# Antibody variants against a bacterial DUF4387 domain-containing protein

This site on a bacterial DUF4387 domain-containing protein posed a problem of mixed chemistry. Leucine, alanine and proline lay among threonines, aspartates and an arginine, so an antibody had to cover nonpolar surface without leaving buried polar groups unpaired.

Target sequence: MTQLSEVATDIRSKNAGPFWITVDVFLPDEETYHRATTSSLTDPLAIGAQFSVDPDHIRVFPLPELRVIKISLPRPRAQGSRGERDMHAGQQFVPLLGIHIGS

Starting antibody Fv: VH: EVQLVESGGGLVKPGGSLRLSCAASGFNIGRKQMHWVRQTPEKRLEWVATINMENGLTYFPDSVKGRFTISRDNAKNSLYLQMNSLRAEDTAVYYCARLLRIYPPASDHNNDVWGQGTTVTVSS VL: DIVMTQTPLSLSVTPGQPASISCKSSQRLVPPNDTTLLNWYLQKPGQSPQLLIYYVSPRFSGVPDRFSGSGSGTDFTLKISRVEAEDVGVYYCMQVNEKPFTFGGGTKVEIK

The two are predicted to dock like this:
């Protein structure tokens, strides 16, 4: 099984207002993109477990023309101060790195 | 009052195609994952498709991947299973279902719902 | 794929006596959260499957308390403390931990 960290060309996250983050997962080719869209990466329950977030509040947006999977989720409760929220948004994707991309 | 109703089953020759429909009433399926599960004549249960009704992503086991597709019509509160290149082993009762797969403490009440099933027979 | 193995294949039970059904997974069901996603269904004759137990042990709405579920890791059990006539049918375990979702082969319960 291949982990997301081994195949993604880039993973970016940022704040979307004070209560939400977005994560963009960039994939190198059509085949890898298709494998990612049929994997746990697009499963809100698996995503929620990695972030300790209610899966009912997770939205997944496939962007096939860009070979990007965009994930929107509430800011995890384990976040620290207000300053931490702003300073660490760019690394909020780290919990996804271990998700396996299957066939 | 909560219902899933399947239709479109029938007798078809190997290599043929069939389109199954599932209509929901009493609840909105537009933001839910919906599933097709089949039961063989030997009474074995097999998951065969999932669709996320919100974003359209679909999932299949290897046994049907490439032959079956699943689509949605959120305006009609419905989903469809297109079955192509049918084989004898696809003979089964096909259920449309909402399967309980949410994180507690969310309610368990209306999160597991099955239809009555529609029968597909693939035979020469 | 996670293979779910049920034993026994069938049970013939005297009314009022207990019954126990085993479900074993081919690999540990590692929950994405603290919840093991293992469900139990009953299919009564002529009906579609109906959920009895979800996530190993909680009973689904309307399920009598004579049904109980337990287990962890790879080993799961459904118990019926006193089998009644309406409990006749085929029982299935199902993992919804990861795709492909898989069912046990079923256990037919009959009354002697």
């Amino acid at each position: 099984m291949t982990q997301l960290s081994e195949v993604a060309t880039d993973i970016r996250s940022k704040n979307a207002g004070p209560f939400w983050i977005t994560v963009d997962v960039f994939l190198p080719d059509e085949e890898t993109y298709h494998r990612a869209t049929t994997s746990s990466l697009t499963d809100p329950l698996a995503i929620g477990a990695q972030f300790s977030v209610d899966p009912d509040h997770i939205r997944v947006f496939p962007l096939p023309e860009l070979r990007v999977i965009k994930i929107s989720l509430p800011r995890p409760r384990a976040q620290g101060s207000r300053g931490e929220r702003d300073m660490h948004a760019g690394q909020q994707f780290v919990p996804l790195l271990g998700i396996h991309i299957g066939s | 009052e909560v219902q899933l109703v399947e239709s479109g089953g029938g007798l078809v020759k190997p290599g043929g195609s069939l389109r199954l429909s599932c209509a929901a009433s009493g609840f909105n399926i537009g933001r839910k994952q919906m599933h097709w599960v089949r039961q063989t004549p030997e009474k074995r249960l097999e998951w065969v498709a999932t669709i996320n009704m919100e974003n359209g992503l679909t999932y299949f086991p290897d046994s049907v991947k490439g032959r079956f597709t699943i689509s949605r019509d959120n305006a009609k509160n419905s989903l469809y299973l297109q079955m192509n290149s049918l084989r004898a082993e696809d003979t089964a009762v096909y259920y449309c279902a909402r399967l309980l797969r949410i994180y507690p403490p969310a309610s368990d009440h209306n999160n597991d719902v099955w239809g009555q099933g529609t029968t597909v027979t693939v035979s020469s | 794929d996670i293979v779910m193995t049920q034993t026994p294949l069938s049970l013939s039970v005297t009314p009022g006596q207990p019954a126990s059904i085993s479900c074993k997974s081919s690999q540990r069901l590692v929950p994405p959260n603290d919840t093991t996603l293992l469900n139990w269904y009953l299919q009564k004759p002529g009906q579609s499957p109906q959920l009895l137990i979800y996530y190993v042990s909680p009973r689904f709405s309307g399920v009598p308390d004579r049904f109980s579920g337990s287990g962890s890791g790879t080993d799961f059990t459904l118990k019926i403390s006193r089998v009644e006539a309406e409990d006749v049918g085929v029982y299935y375990c199902m993992q919804v931990n990861e795709k492909p979702f898989t069912f046990g082969g079923g256990t037919k319960v009959e009354i002697k």

All structures and binding outcomes here came from prediction, not measurement. Numbering is sequential along each chain, and each variant was compared with the reference, the best design up to that point.

## Heavy-chain L57H and I102V

Heavy-chain L57, in CDR-H2, rested against target T42 and P62, while heavy-chain I102, in CDR-H3, grazed target L45 and D56. The predicted verdict on L57H with I102V was reduced binding. The variant could not be placed reliably on the target. A polar histidine may have suited the leucine's niche poorly, though neither mutation was tested alone.

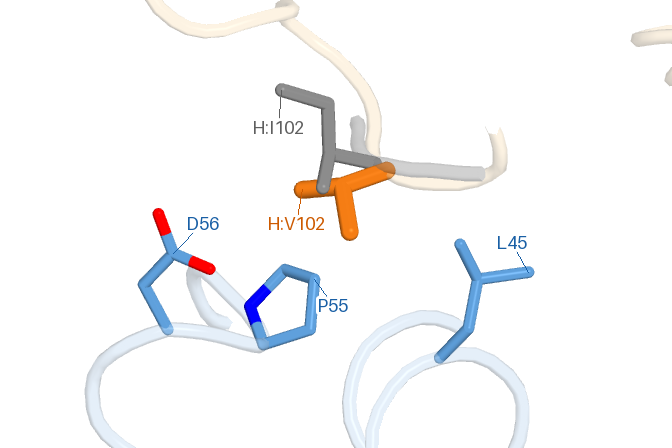
Heavy-chain I102V near target L45, P55 and D56, with the old side chain gray, the new one orange and target residues blue. The close-ups each come from a single predicted structure, whose polar contacts are dashed; some don't hold up in repeat predictions, and the text doesn't count them.

## Heavy-chain N55F and I102Q, light-chain P32E

Heavy-chain N55 hydrogen-bonded to the target's V60 backbone and touched its P62. Heavy-chain I102 made only marginal contact, and light-chain P32, in CDR-L1, lay against target A49. Together, N55F, I102Q and P32E made predicted binding weaker. No dependable complex emerged. Phenylalanine's side chain cannot replace asparagine's hydrogen bond, which was one possible cause.

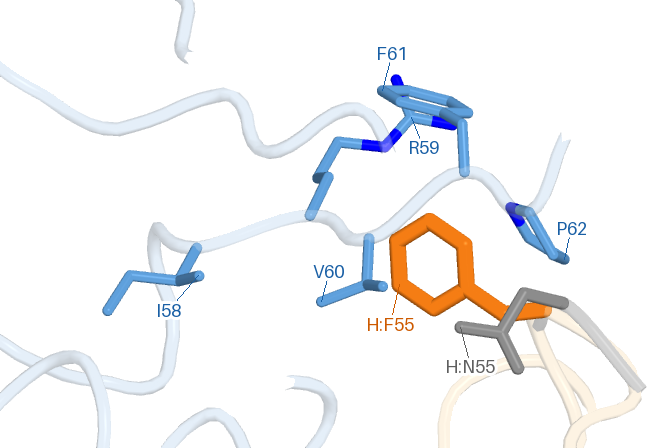
Heavy-chain N55F beside target R59, V60 and P62.

## Heavy-chain N55L and Y59K, light-chain P32I

Heavy-chain Y59 leaned on target T38 and hydrogen-bonded to target T42. It became lysine, while heavy-chain N55 and light-chain P32, partners of target V60 and A49, became leucine and isoleucine. This variant showed poorer computed binding. Its position was uncertain, plausibly because both CDR-H2 hydrogen-bonding side chains had been replaced at once.

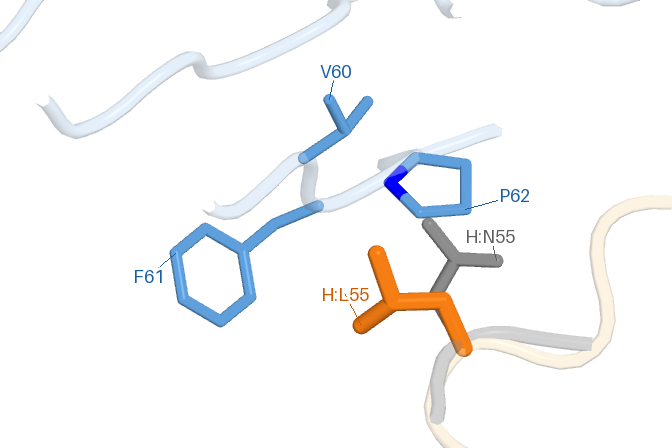
Heavy-chain N55L beside target V60, F61 and P62.

## Heavy-chain E54D, light-chain P32L

Heavy-chain E54 formed a salt bridge with target R59, and light-chain P32 touched target A49. When E54D and P32L were introduced, modelled binding was essentially unchanged, and the reference stayed. Both replacements kept those contacts, apparently because charge and nonpolar character were conserved. Heavy-chain K32 gained a salt bridge to target D56 and heavy-chain Q33 reached target D43 and L45, but heavy-chain Y103 left target P55.

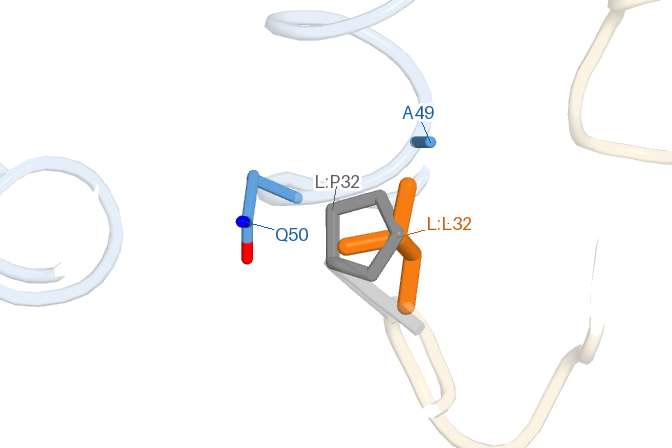
Light-chain P32L near target A49 and Q50.

## Heavy-chain E54D, light-chain P58K

Here heavy-chain E54D shortened the partner of target R59, and light-chain P58K altered a CDR-L2 residue with no steady contact. The result was predicted to bind about as tightly as the reference, which was retained. The salt bridge survived a shift in pose, and the lysine found no partner. New contacts from heavy-chain Q33 and N52 may have offset the separation of heavy-chain Y103 from target P55.

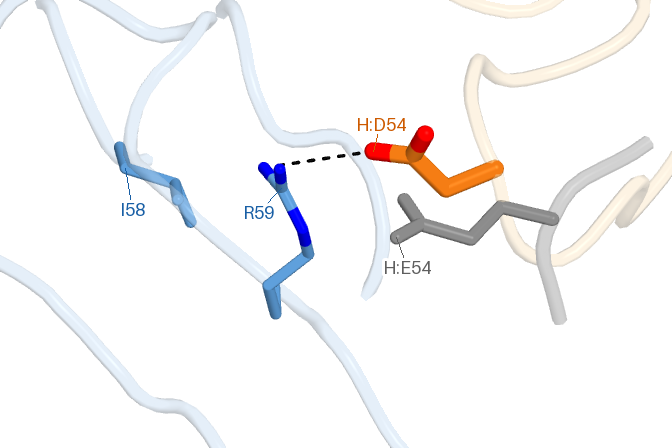
Heavy-chain E54D beside target I58 and R59.

## Heavy-chain Y59H and Y103I, light-chain P32E

Heavy-chain Y59 engaged target T38 and T42, heavy-chain Y103 met target P55, and light-chain P32 met target A49. Changing them to histidine, isoleucine and glutamate was expected to leave the antibody less able to bind. The model offered no trustworthy arrangement. Losing tyrosine packing or placing a charge beside nonpolar surface could each have contributed.

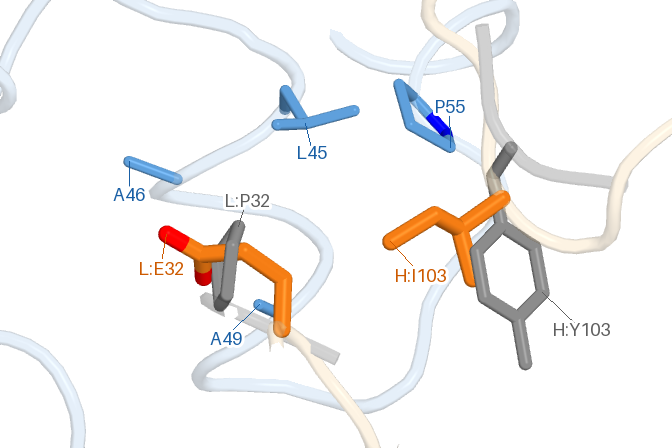
Heavy-chain Y103I and light-chain P32E with target L45, A46, A49 and P55.

## Heavy-chain N55S and Y59F

Heavy-chain N55 and Y59 hydrogen-bonded to target V60 and T42, respectively. For N55S with Y59F, the computed verdict was reduced binding. The binding mode was unresolved. Serine has a shorter reach and phenylalanine lacks the hydroxyl, suggesting that at least one of these bonds mattered.

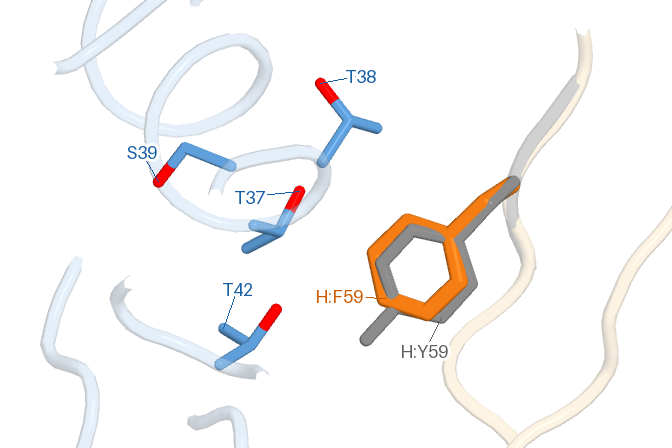
Heavy-chain Y59F near target T37, T38, S39 and T42.

## Heavy-chain Q33M and E54D

Heavy-chain Q33, in CDR-H1, only brushed target P44, while heavy-chain E54 paired with target R59. Q33M with E54D made modelled binding weaker. No reliable pose was found. Suspicion fell on methionine in this pairing: in both earlier E54D variants the glutamine had hydrogen-bonded to target D43, a role methionine could not fill.

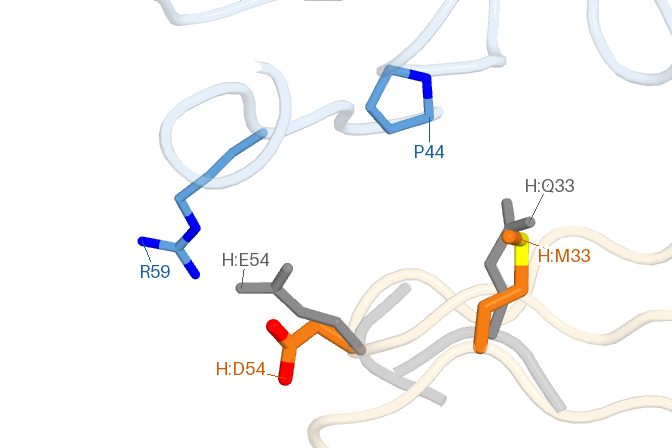
Heavy-chain Q33M and E54D with target P44 and R59.

## Heavy-chain L57S and Y59N

Heavy-chain L57 and Y59 together covered target T38, T42 and P62. The variant carrying L57S and Y59N showed poorer predicted binding. Its contacts could not be assigned, but two small polar residues probably covered the threonine methyl groups and proline ring less well.

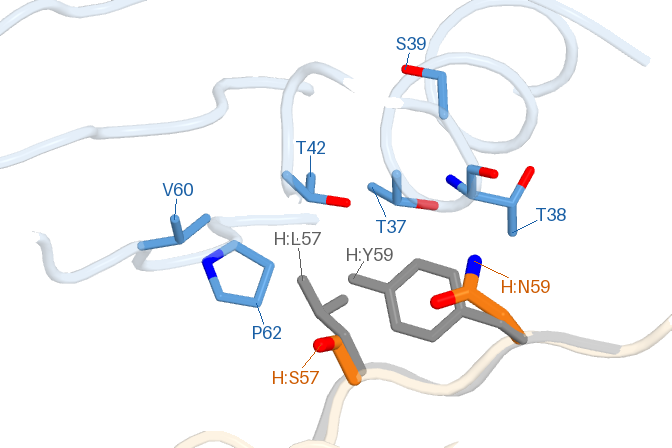
Heavy-chain L57S and Y59N near target T37, T38, T42 and P62.

## Heavy-chain A106Y and S107P

Neither heavy-chain A106 nor S107, both in CDR-H3, touched the target consistently. When A106Y and S107P were introduced, predicted binding improved, and this variant became the reference. The new residues made no steady contact either, although heavy-chain L57 gained packing against target T37. Proline may have stiffened the loop, but the contacts did not clearly explain the gain.

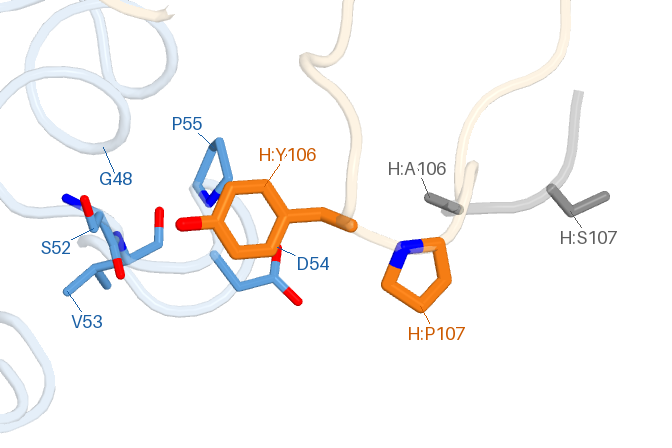
Heavy-chain A106Y and S107P with target S52, V53, D54 and P55.

## Heavy-chain Y106V, light-chain N33W

Heavy-chain Y106 had no stable partner, and light-chain N33 just reached target A49. With Y106V and N33W, the antibody was predicted to bind more tightly, and both mutations were carried forward. The tryptophan hydrogen-bonded to the target's L45 backbone and spread over target L45, G48, A49, S52, V53 and P55, while the valine stayed unengaged. An indole offers a broad nonpolar face and a hydrogen-bond donor, making it the likelier contributor, though it was not tested alone.

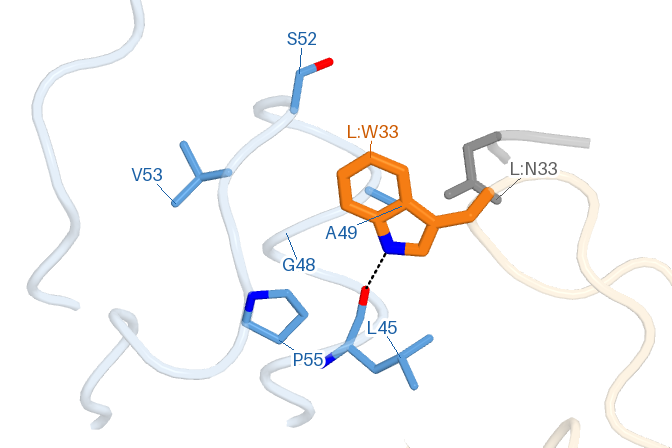
Light-chain N33W with target L45, G48, A49, S52, V53 and P55.

## Heavy-chain R101G, light-chain P32E

Heavy-chain R101, in CDR-H3, formed a salt bridge with target D43, and light-chain P32 now rested on target L45. R101G with P32E was expected to leave the antibody far less able to bind. No convincing complex remained. Removing a positive charge and adding a negative one probably suited this acidic site badly, and glycine may also have loosened the loop.

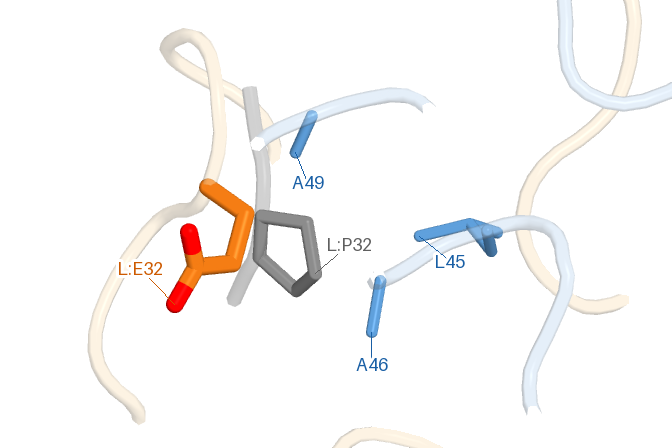
Light-chain P32E near target L45, A46 and A49.

## Heavy-chain N55M and I102W, light-chain W33L

Heavy-chain N55 bonded to the target's V60 backbone, heavy-chain I102 skimmed target L45, and light-chain W33 covered the patch from target L45 to P55. The predicted verdict on N55M, I102W and W33L was greatly reduced binding. With no secure pose to inspect, a lost hydrogen bond, crowding in CDR-H3 and reduced aromatic coverage all remained possible causes.

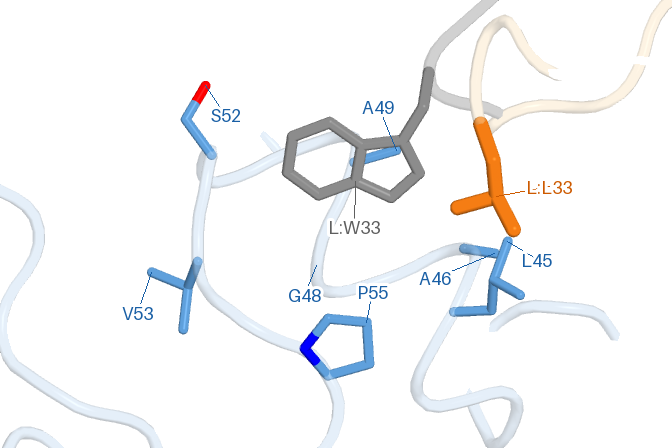
Light-chain W33L with target L45, A49, S52 and P55.

## Light-chain W33S and V96L

Light-chain W33 lay across the target's L45 helix and nearby loop, whereas light-chain V96, in CDR-L3, had no lasting contact. W33S with V96L made computed binding weaker. Neither new residue engaged the target steadily. Serine was probably too small to span the surface that the indole had covered.

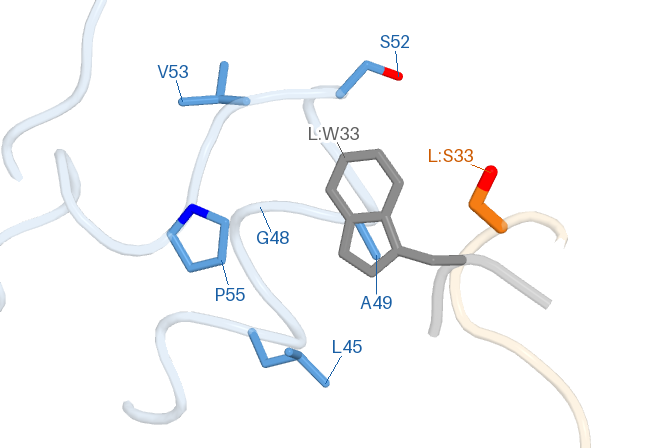
Light-chain W33S with target L45, G48, A49, S52, V53 and P55.

## Heavy-chain E54D, light-chain P32F and W33D

Heavy-chain E54 paired with target R59, and light-chain P32 and W33 both touched target L45, the tryptophan extending to target P55. The E54D, P32F and W33D variant showed much poorer predicted binding. It could not be positioned with confidence. Since E54D had been tolerated in some combinations, a likelier cause was the CDR-L1 change, especially a carboxylate facing largely nonpolar surface.

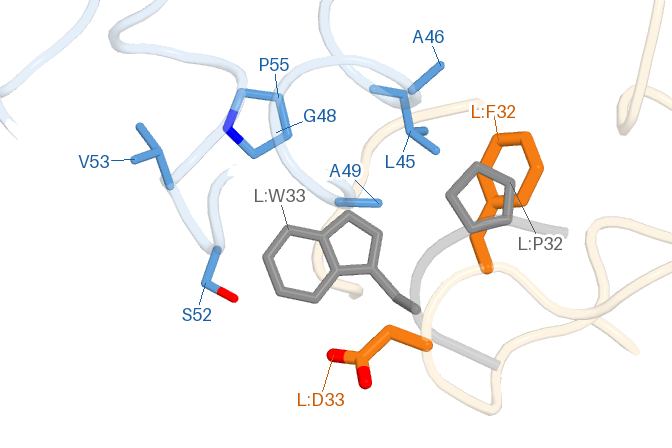
Light-chain W33D and P32F near target L45, A46, A49 and P55.

## Heavy-chain E54D and R101M

Heavy-chain E54 and R101 made salt bridges to target R59 and D43. When E54D and R101M entered the reference, modelled binding weakened sharply. No well-defined complex resulted. Methionine kept much of arginine's length without its charge, which pointed to the target D43 bridge, although E54D could have shared the cost.

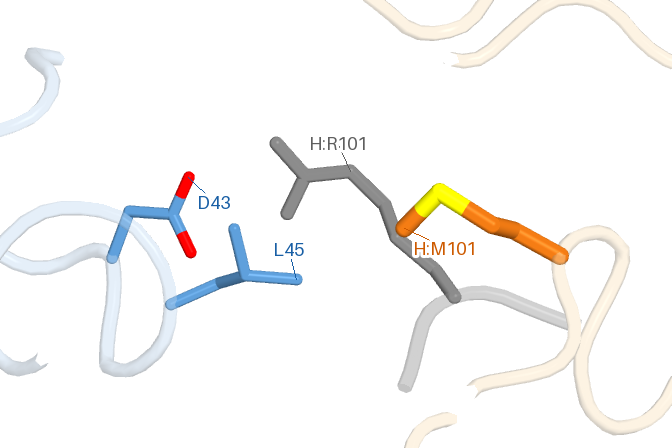
Heavy-chain R101M beside target D43 and L45.

## Heavy-chain V106Y, light-chain P31F and P58K

Heavy-chain V106 and light-chain P31 and P58 all lacked steady target contacts. With V106Y, P31F and P58K, the antibody was predicted to be a tighter binder, and it became the reference.

The pose shifted. Heavy-chain Y106 hydrogen-bonded to the backbone of target S52 and V53 and lay against target V53, D54 and P55, while light-chain F31 covered target L45 and A46. Heavy-chain I102 reached target P55, and heavy-chain Y103 gained packing and a backbone hydrogen bond at target L45. In exchange, light-chain P32 left target L45, and light-chain W33 lost its hydrogen bond there and its contact with target G48.

The added aromatic rings plausibly improved coverage. Because the same tyrosine had earlier found no partner, its contribution seemed to depend on the surrounding residues and pose. Light-chain K58 remained unengaged.

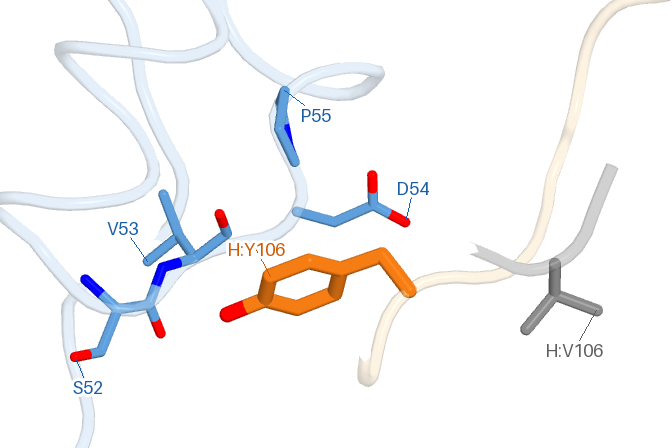
Heavy-chain V106Y with target S52, V53, D54 and P55.

## Heavy-chain R101V and Y106F

Heavy-chain R101 bridged to target D43 and touched target L45, while heavy-chain Y106 bonded to the backbone of target S52 and V53. R101V with Y106F was expected to leave the antibody much less able to bind. Valine kept the packing but lost the bridge, phenylalanine made no steady contact, and heavy-chain Y103 lost its backbone hydrogen bonds. New contacts, including a bridge from light-chain K99 to target D43, did not compensate. The charge, the hydroxyl or both apparently supplied something that nonpolar bulk could not.

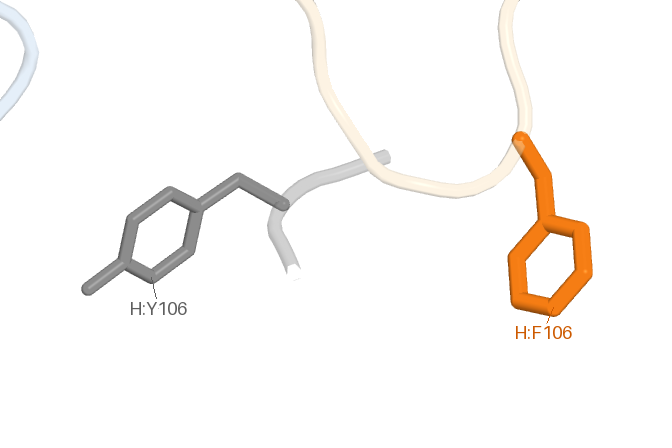
Close-up of heavy-chain Y106F.

## Heavy-chain A106Y and S107P, light-chain P31F, N33W and P58K

The best design overall carried these mutations relative to the start. Its predicted binding was far better than the starting antibody's, with moderate confidence in the modelled interface.

Final sequence: VH: EVQLVESGGGLVKPGGSLRLSCAASGFNIGRKQMHWVRQTPEKRLEWVATINMENGLTYFPDSVKGRFTISRDNAKNSLYLQMNSLRAEDTAVYYCARLLRIYPPYPDHNNDVWGQGTTVTVSS VL: DIVMTQTPLSLSVTPGQPASISCKSSQRLVFPWDTTLLNWYLQKPGQSPQLLIYYVSKRFSGVPDRFSGSGSGTDFTLKISRVEAEDVGVYYCMQVNEKPFTFGGGTKVEIK

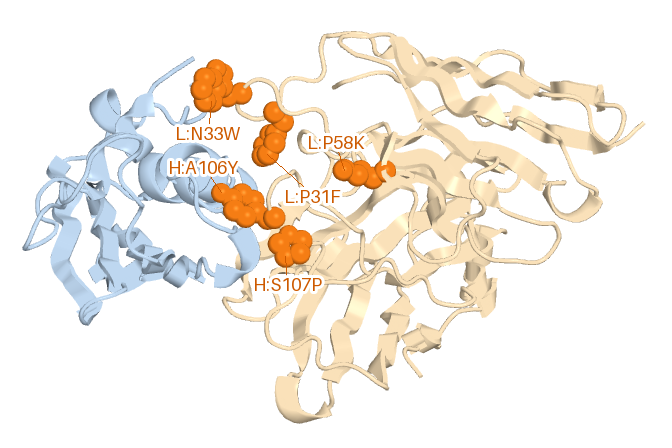
The whole final complex, with the target pale blue, the antibody pale orange and side chains that differ from the start as orange spheres.

## What the predictions favored

The predictions favored complementary charges: arginine at heavy-chain 101 for target D43, and an acid at heavy-chain 54 for target R59, where aspartate could sometimes stand in for glutamate. In CDR-H2 they favored heavy-chain N55 for the target's V60 backbone, heavy-chain L57 for packing around target T42 and P62, and heavy-chain Y59 for target T38 and T42.

Across target L45 to P55, they favored aromatic side chains, particularly those able to hydrogen-bond to backbone. Heavy-chain Y103 and Y106 filled that role, with light-chain F31 adding nonpolar coverage and heavy-chain P107 possibly shaping CDR-H3. Light-chain W33 was prominent before the last accepted shift in pose, but its role in the final interface was less clear.

Combinations that removed the arginine, stripped hydrogen-bonding groups from CDR-H2, shrank the aromatic residues or placed acids at light-chain 32 or 33 were disfavored. Because every variant changed several residues, these preferences remained inferences about individual positions.